# A nanobody on the helix and strands of a DUF3006 protein

The surface covered on this target, a DUF3006 domain-containing protein from Bacillota, combines a largely hydrophobic helical face with a more polar patch of neighbouring strands. All structures and binding outcomes described here were computed, not measured.

Target sequence: MKYTIDRFEGKWAVCEGENGKMVNIEKSKLPKSARAGDVIVQENGQFRVNKKETEKRRKEIEELMSEIFEK

Starting nanobody: QVQLVEYGGGSVQAGGYLRLSCVASGSLFESGIVGWYRQAPGKERELVASIFGSWLTRYADSVKGRFTISRDNAKNTVYLQMNSLKPEDTAVYYCAAMPLTSREPSYWGQGTQVTVSS

Predicted starting complex, target first:
Amino acid sequence: MKYTIDRFEGKWAVCEGENGKMVNIEKSKLPKSARAGDVIVQENGQFRVNKKETEKRRKEIEELMSEIFEK
Amino acid sequence: QVQLVEYGGGSVQAGGYLRLSCVASGSLFESGIVGWYRQAPGKERELVASIFGSWLTRYADSVKGRFTISRDNAKNTVYLQMNSLKPEDTAVYYCAAMPLTSREPSYWGQGTQVTVSS
């Protein structure tokens, strides 16, 4: 399971799942380094930031936003 | 079904400021791209600013440093703060939303007039 962190609200990270649905994950279950825009992956009951997926997701979104600007 | 309504347009003198609001009737804003467009008389519609989720923003070069797009998820609202307004910013401003599933702007507001006089 992978999620993109959208924002932090109190003790929660509000995250977007693969289907675009929003879920809340406790900040205490995330690495201290996690930031909005990071992709986190749950493996063996733990969450970690996946740097490759984070960069991939950011590039995908930036490409879509760029296409909107050119139209 | 998502409906978008723009608020906050009006007339100001050059150097002034306005804040536009785009209020949505659905939850599309949380996971999609929302953009502000403008169309001046006799010109084509142009994208001014866009935001994805709560964390990724982009701006047209003509407004960088003067305009800021932001969102308030509790109110399902996206804002455009317009500072240091110039007469060339005069236009009808539209908000549009693109769900990631469609990859096209699918929803448009009716527009709000912004007039900047010298």

Numbering runs sequentially along each chain rather than by an antibody scheme. At the start, the binder's CDR2 bridged target Asp6 in the strands and Ile61 and Met65 on the helix, while its CDR3 met target Leu64 and Ile68. Each mutant was made from, and compared with, the working design, meaning the best so far.

## CDR2 between strand and helix

Phe52→Tyr was flagged for a predicted gain in affinity. The binder's phenylalanine had only packed against target Ile61. Tyrosine kept that contact, reached Met65 and hydrogen-bonded to target Glu16 and Arg57. Its hydroxyl can both donate and accept, which plausibly suits this oppositely charged pair. The mutant became the working design.

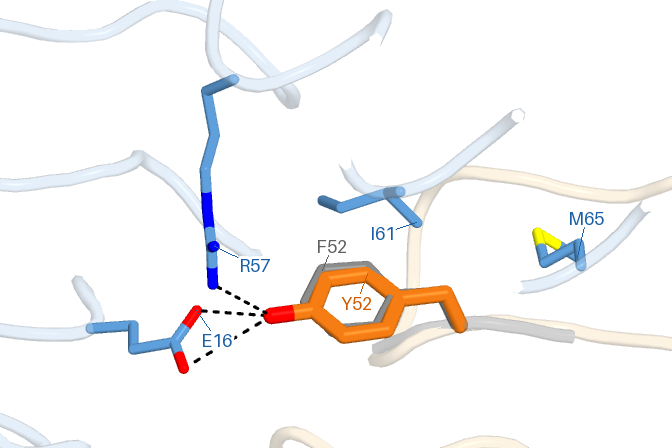
Phe52→Tyr, with the old side chain in gray, the new one in orange and target Glu16, Arg57, Ile61 and Met65 in blue. Each close-up shows one of several predicted models, with close polar atoms joined by dashes; the text follows the consensus of the predictions, so the two can differ.

With Ile51→Glu, the binder's predicted binding ranked below the working design's. Both side chains only grazed target Met65, and binder Met98 lost its contact with target Leu64. The contacts explain little; this position usually faces a nanobody's core, where a charge may be costly.

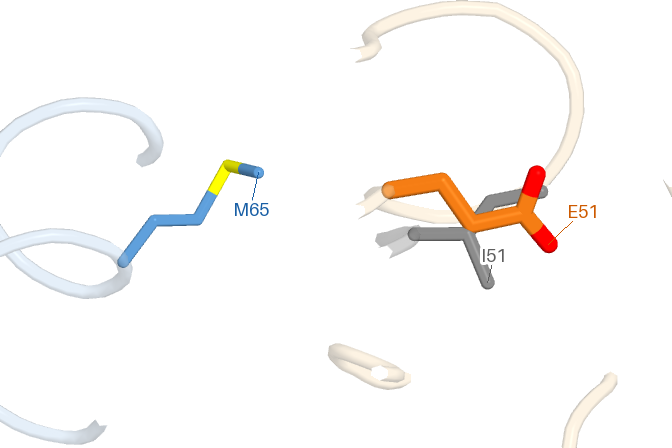
Ile51→Glu beside target Met65.

For Ser50→Leu/Tyr52→Ile/Leu56→Phe, the computed binding outlook was negative. The binder took a different pose, with Leu50 against target Met65 and Phe69, Ile52 against Ile61, Glu62 and Met65, and Phe56 against Glu62. The tyrosine's hydrogen bonds were gone, a plausible cost, though no substitution can be blamed alone.

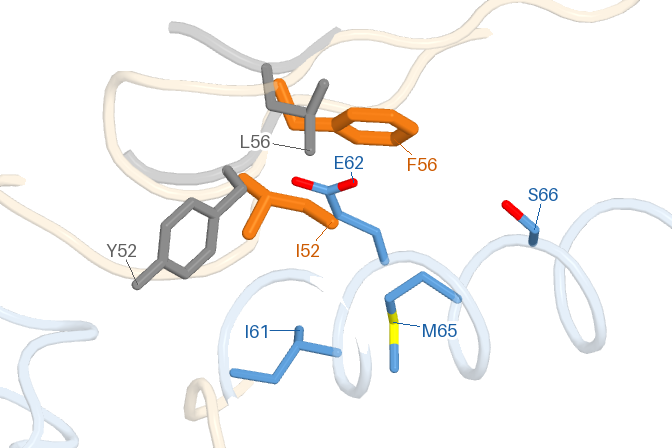
Tyr52→Ile and Leu56→Phe near target Ile61, Glu62, Met65 and Ser66, with the old binder laid onto the new pose.

In silico, Tyr52→Arg lowered affinity sharply. No reliable pose emerged, so there were no new contacts to interpret. Arginine might complement target Glu16, but it would also bring positive charge toward target Arg57.

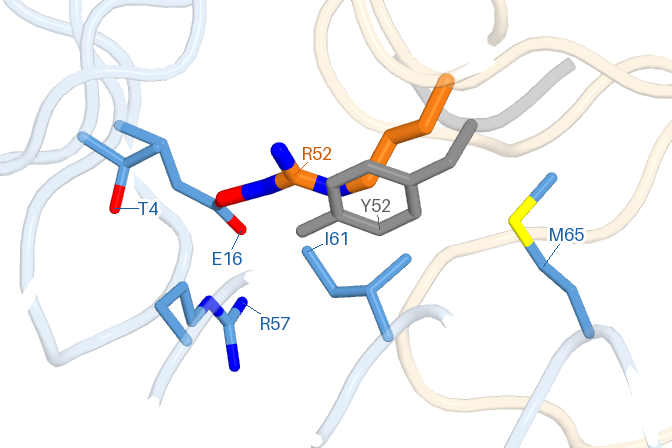
Tyr52→Arg with target Glu16, Arg57, Ile61 and Met65.

## The flanking loops and the helical face

For the Glu30→Val/Trp55→Tyr/Arg103→Tyr mutant, binding was expected to be weaker. Binder Trp55 had covered target Thr4, Asp6, Ala36, Gly37 and Ile61, whereas the smaller tyrosine reached only Asp6 and Gly37. Binder position 103 traded a salt bridge with target Glu67 for packing against Leu64, and position 30 stayed against target Met22. Either the reduced coverage or the lost salt bridge could have mattered.

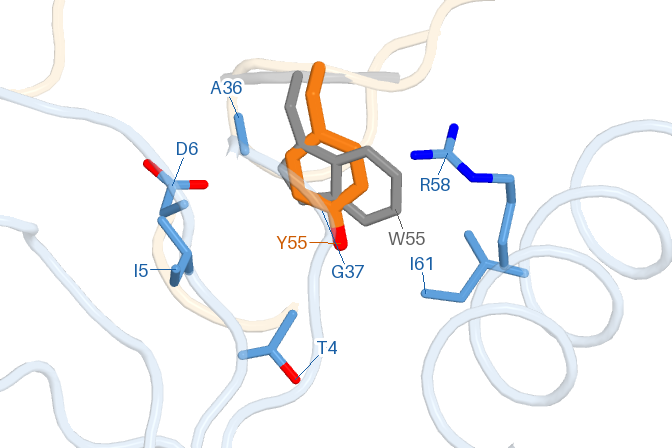
Trp55→Tyr among target Thr4, Asp6, Ala36, Gly37 and Ile61.

Met98→Phe registered as a predicted affinity gain. Methionine had touched target Leu64 and Ile68; phenylalanine touched only Ile68, while binder Leu100 took up Leu64. A rigid ring may suit this hydrophobic spot, though the contacts do not clearly explain the gain, especially as binder Arg103 lost its salt bridge. Phe98 joined Tyr52 in the working design.

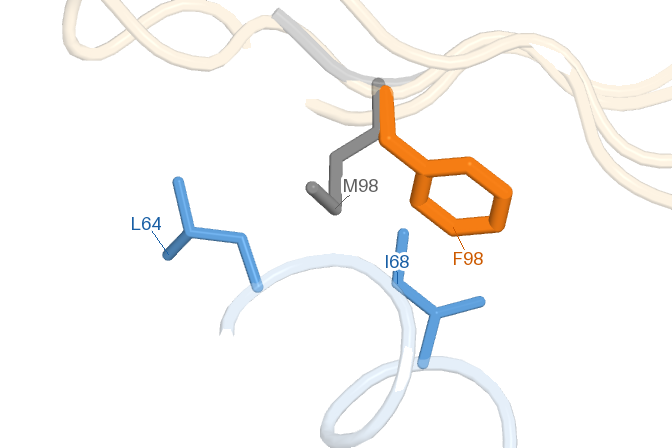
Met98→Phe beside target Leu64 and Ile68.

With Ser50→Lys, the binder fell behind the working design in predicted binding. Serine had only brushed target Met65 and Phe69. Lysine packed against Met65 and hydrogen-bonded to its backbone, but binder Arg58 lost its bonds to target Glu62 and Ser66, and binder Leu100 left target Leu64. A long side chain here may have disturbed its neighbours.

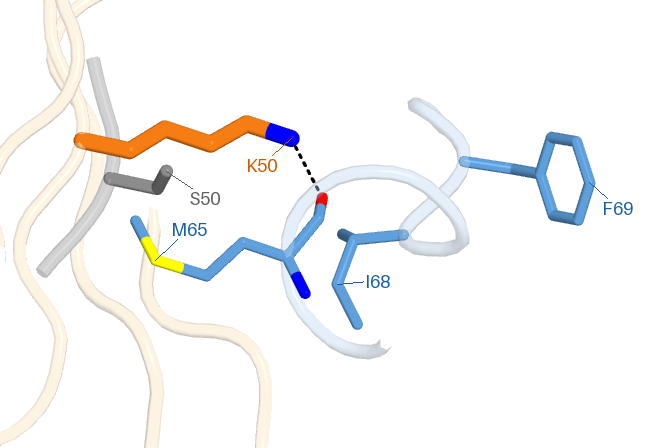
Ser50→Lys facing target Met65, Ile68 and Phe69.

Ser31→Asn/Ser50→Leu/Trp55→Arg had a strongly negative computed outlook. The pose shifted, with binder Asn31 forming a backbone hydrogen bond to target Asp6 and Leu50 lying against target Met65, Ile68 and Phe69. Arg55 found no steady contact, and binder Tyr52 lost both hydrogen bonds. Removing the tryptophan may have unseated CDR2, but that substitution was not isolated.

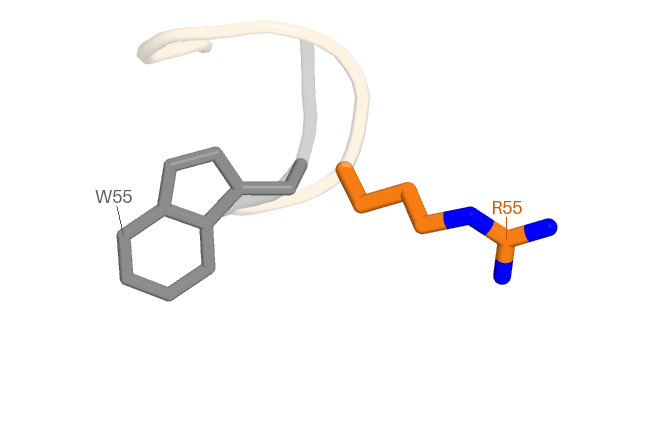
Trp55→Arg, with the old binder laid onto the new pose and no target residue close enough to be drawn.

## CDR2 and the polar edges

Tyr52→Arg, now alongside Phe98, was modelled to reduce affinity greatly. Again no dependable pose replaced the one in which tyrosine had linked target Glu16 and Arg57.

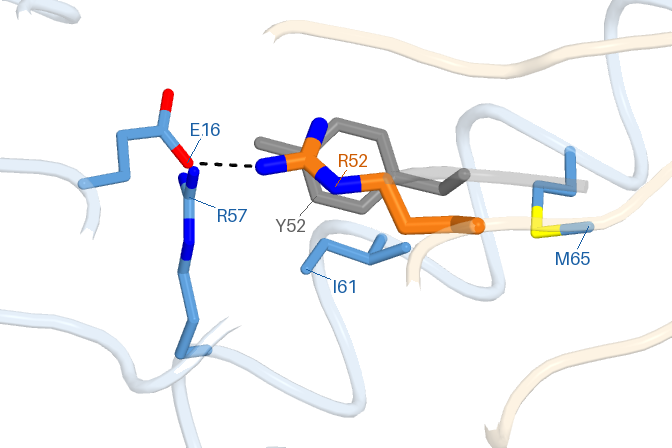
Tyr52→Arg near target Glu16, Arg57, Ile61 and Met65.

For Ser50→Arg/Arg58→Leu/Phe98→Met, the expectation was weaker binding. Binder Arg50 hydrogen-bonded to the backbone of target Met65, as lysine had. Leu58 packed against target Met65 and Ser66 without the arginine's hydrogen bonds, and position 98 moved from target Ile68 to Phe69. The mutant also undid an earlier favourable substitution, so the cause could not be assigned.

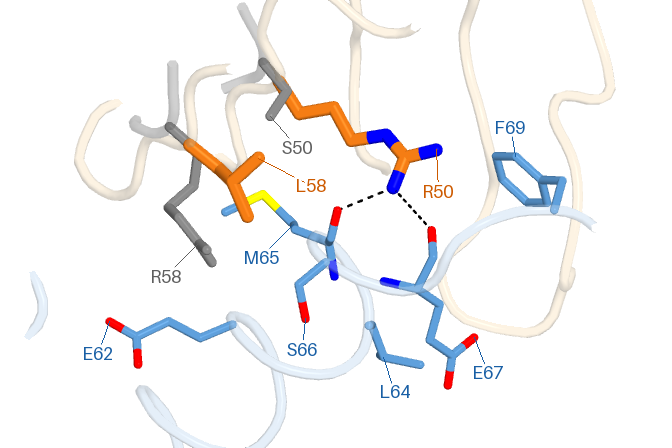
Ser50→Arg and Arg58→Leu along target Glu62, Met65, Ser66 and Phe69.

Ser31→Asp was flagged for a large predicted loss of affinity. Serine had lightly touched target Glu16 and Gly20; aspartate held no steady contact, and binder Glu30 lost target Met22. Repulsion from Glu16 is possible but may not be the whole story, since neutral asparagine had also appeared here in a poorly ranked mutant.

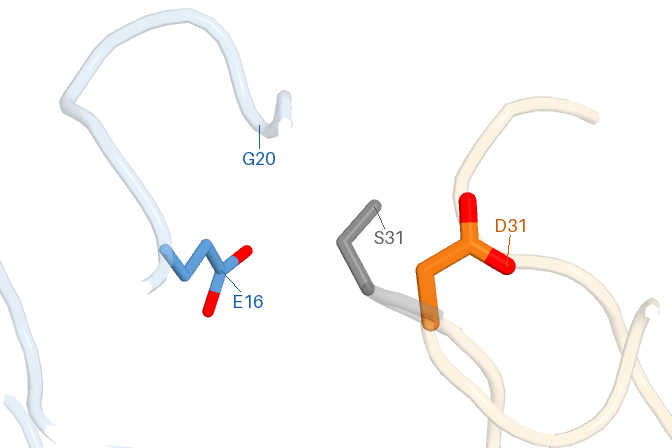
Ser31→Asp near target Glu16 and Gly20.

With Tyr52→Thr, predicted binding ranked far below the working design's. The pose was too uncertain to read. Threonine retains a hydroxyl, but is presumably too short to carry it to target Glu16 and Arg57.

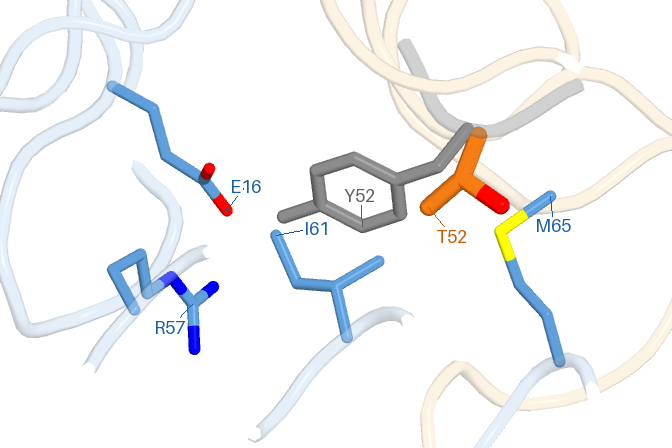
Tyr52→Thr near target Glu16, Arg57, Ile61 and Met65, with the mutant laid onto the earlier design's pose.

For Arg58→Gln, the computed outlook was neutral. Glutamine stayed against target Met65 but lacked the hydrogen bonds to Ser66 and the Glu62 backbone. Those bonds therefore appeared dispensable, which also makes their loss a doubtful explanation for the Ser50→Lys result. The working design kept arginine.

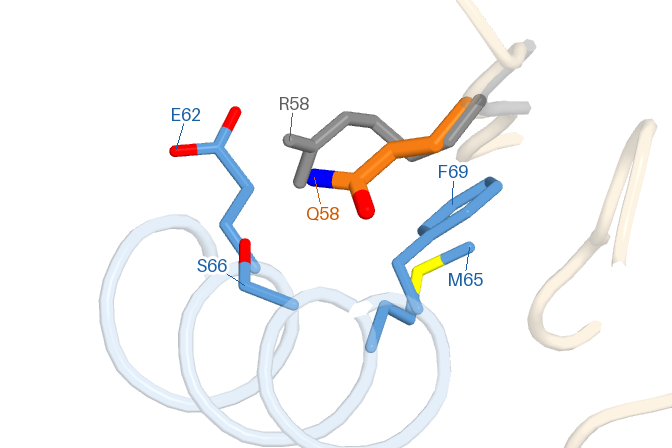
Arg58→Gln beside target Glu62, Met65, Ser66 and Phe69.

## The C-terminal end of the helix

In silico, Ile33→Phe/Phe98→Tyr/Ser106→Leu raised affinity. Binder Ile33 had touched target Leu64 and Met65, and phenylalanine extended this to Ile61, Ile68 and Phe69. Tyr98 stayed on target Ile68, while Leu106 packed against Ile68 and Phe69 where serine had made no steady contact. Binder framework Tyr37 also gained a hydrogen bond to the backbone of target Phe69. Fuller hydrophobic coverage probably helped, though the credit cannot be divided. All three substitutions entered the working design.

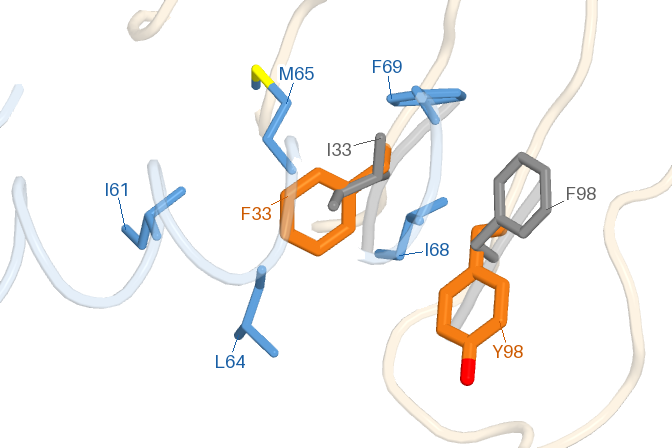
Ile33→Phe and Phe98→Tyr against target Ile61, Leu64, Met65, Ile68 and Phe69.

For the Val34→His/Arg58→His/Pro99→Asp mutant, binding was expected to be stronger. Binder Arg58 had by then added a salt bridge with target Glu70 to its earlier contacts; histidine made just a hydrogen bond to Glu70. Neither His34 nor Asp99 touched the target steadily, so the contacts did not account for the gain. All three were carried forward.

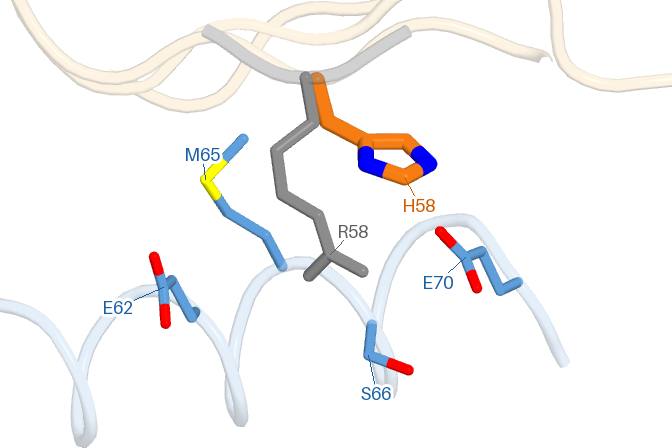
Arg58→His near target Glu62, Met65, Ser66 and Glu70.

## The aromatic positions along the helix

Phe33→Leu/Tyr52→Gly/Leu56→Phe was flagged for a steep predicted drop in affinity. Binder Leu33 reached only target Met65 and Phe69, and Gly52 merely grazed Met65. Phe56 lay against target Ile61, Glu62 and Met65, apparently too little to offset the lost rings and hydrogen bonds.

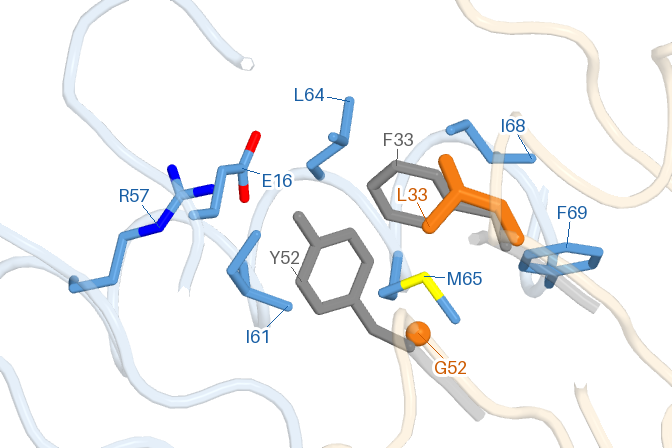
Phe33→Leu and Tyr52→Gly facing target Glu16, Arg57, Ile61, Met65 and Phe69.

With Tyr52→Trp, the binder placed far behind the working design in predicted binding. Tryptophan packed against target Ile61 and Met65 but bonded to neither Glu16 nor Arg57. Aromatic bulk did not seem to replace a well-placed hydroxyl.

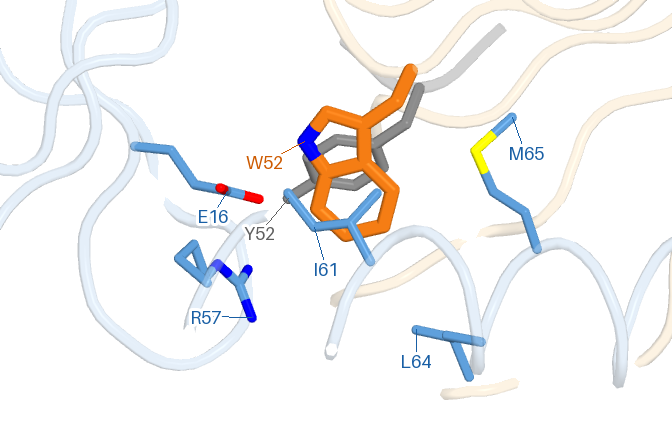
Tyr52→Trp among target Glu16, Arg57, Ile61, Leu64 and Met65.

The computed outlook for Phe33→Leu/Tyr52→Phe/Tyr98→Phe was negative. Binder Leu33 retained only target Phe69, and Phe98 remained on target Ile68. Phe52 packed against the helix without hydrogen bonds, consistent with the earlier preference for tyrosine, although thinner packing at position 33 may have contributed.

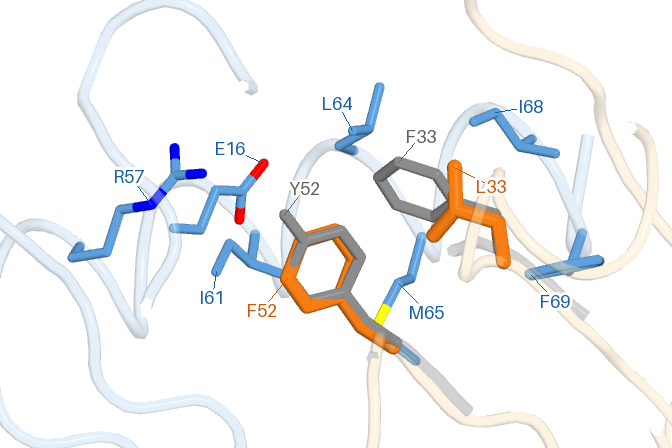
Phe33→Leu and Tyr52→Phe near target Glu16, Arg57, Ile61, Met65 and Phe69.

Tyr52→Arg, in this background, was modelled to weaken binding severely. This time a pose emerged, in which arginine formed a salt bridge with target Glu16 but sat close to the like-charged Arg57. Binder Ser54, Trp55 and Leu106 also lost packing contacts. Satisfying only one of the charged pair was apparently not enough.

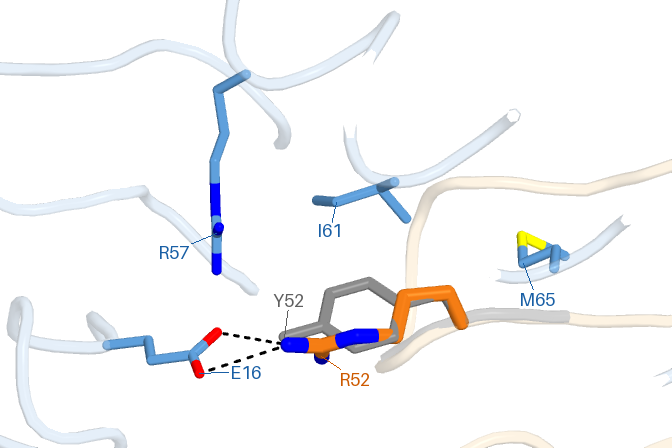
Tyr52→Arg with target Glu16, Arg57, Ile61 and Met65.

## What the target wants

The best design carried Ile33→Phe/Val34→His/Phe52→Tyr/Arg58→His/Met98→Tyr/Pro99→Asp/Ser106→Leu. Its predicted binding was far better than the starting nanobody's, and its interface was modelled with confidence.

Final sequence: QVQLVEYGGGSVQAGGYLRLSCVASGSLFESGFHGWYRQAPGKERELVASIYGSWLTHYADSVKGRFTISRDNAKNTVYLQMNSLKPEDTAVYYCAAYDLTSREPLYWGQGTQVTVSS

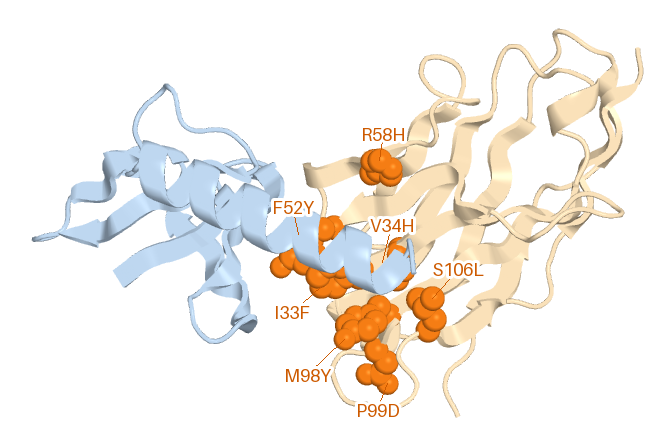
The whole final complex, with the target in pale blue, the binder in pale orange and side chains that differ from the start as orange spheres.

Most clearly, the predictions favor tyrosine at binder position 52, packing against target Ile61 while hydrogen-bonding to Glu16 and Arg57. Every alternative tried, alone or in combination, ranked lower. Nearby they favor keeping binder Trp55 across the strand patch and Ile61, although its replacements were never tested alone. Binder Ser54, never varied, hydrogen-bonded to target Asp6.

Along the target's Ile61, Leu64, Met65, Ile68 and Phe69, the predictions favor broad hydrophobic coverage: phenylalanine at binder position 33, an aromatic ring at 98 and leucine at 106, with only the ring at 98 supported by a single substitution. Binder framework Tyr37 and Leu47 completed the cover around target Phe69. Binder position 58 seemed tolerant of different polar side chains.

The predictions argue against acids at binder positions 31 and 51, side chains larger than serine at 50, and arginine at 52, where a salt bridge to target Glu16 came with a like charge beside Arg57.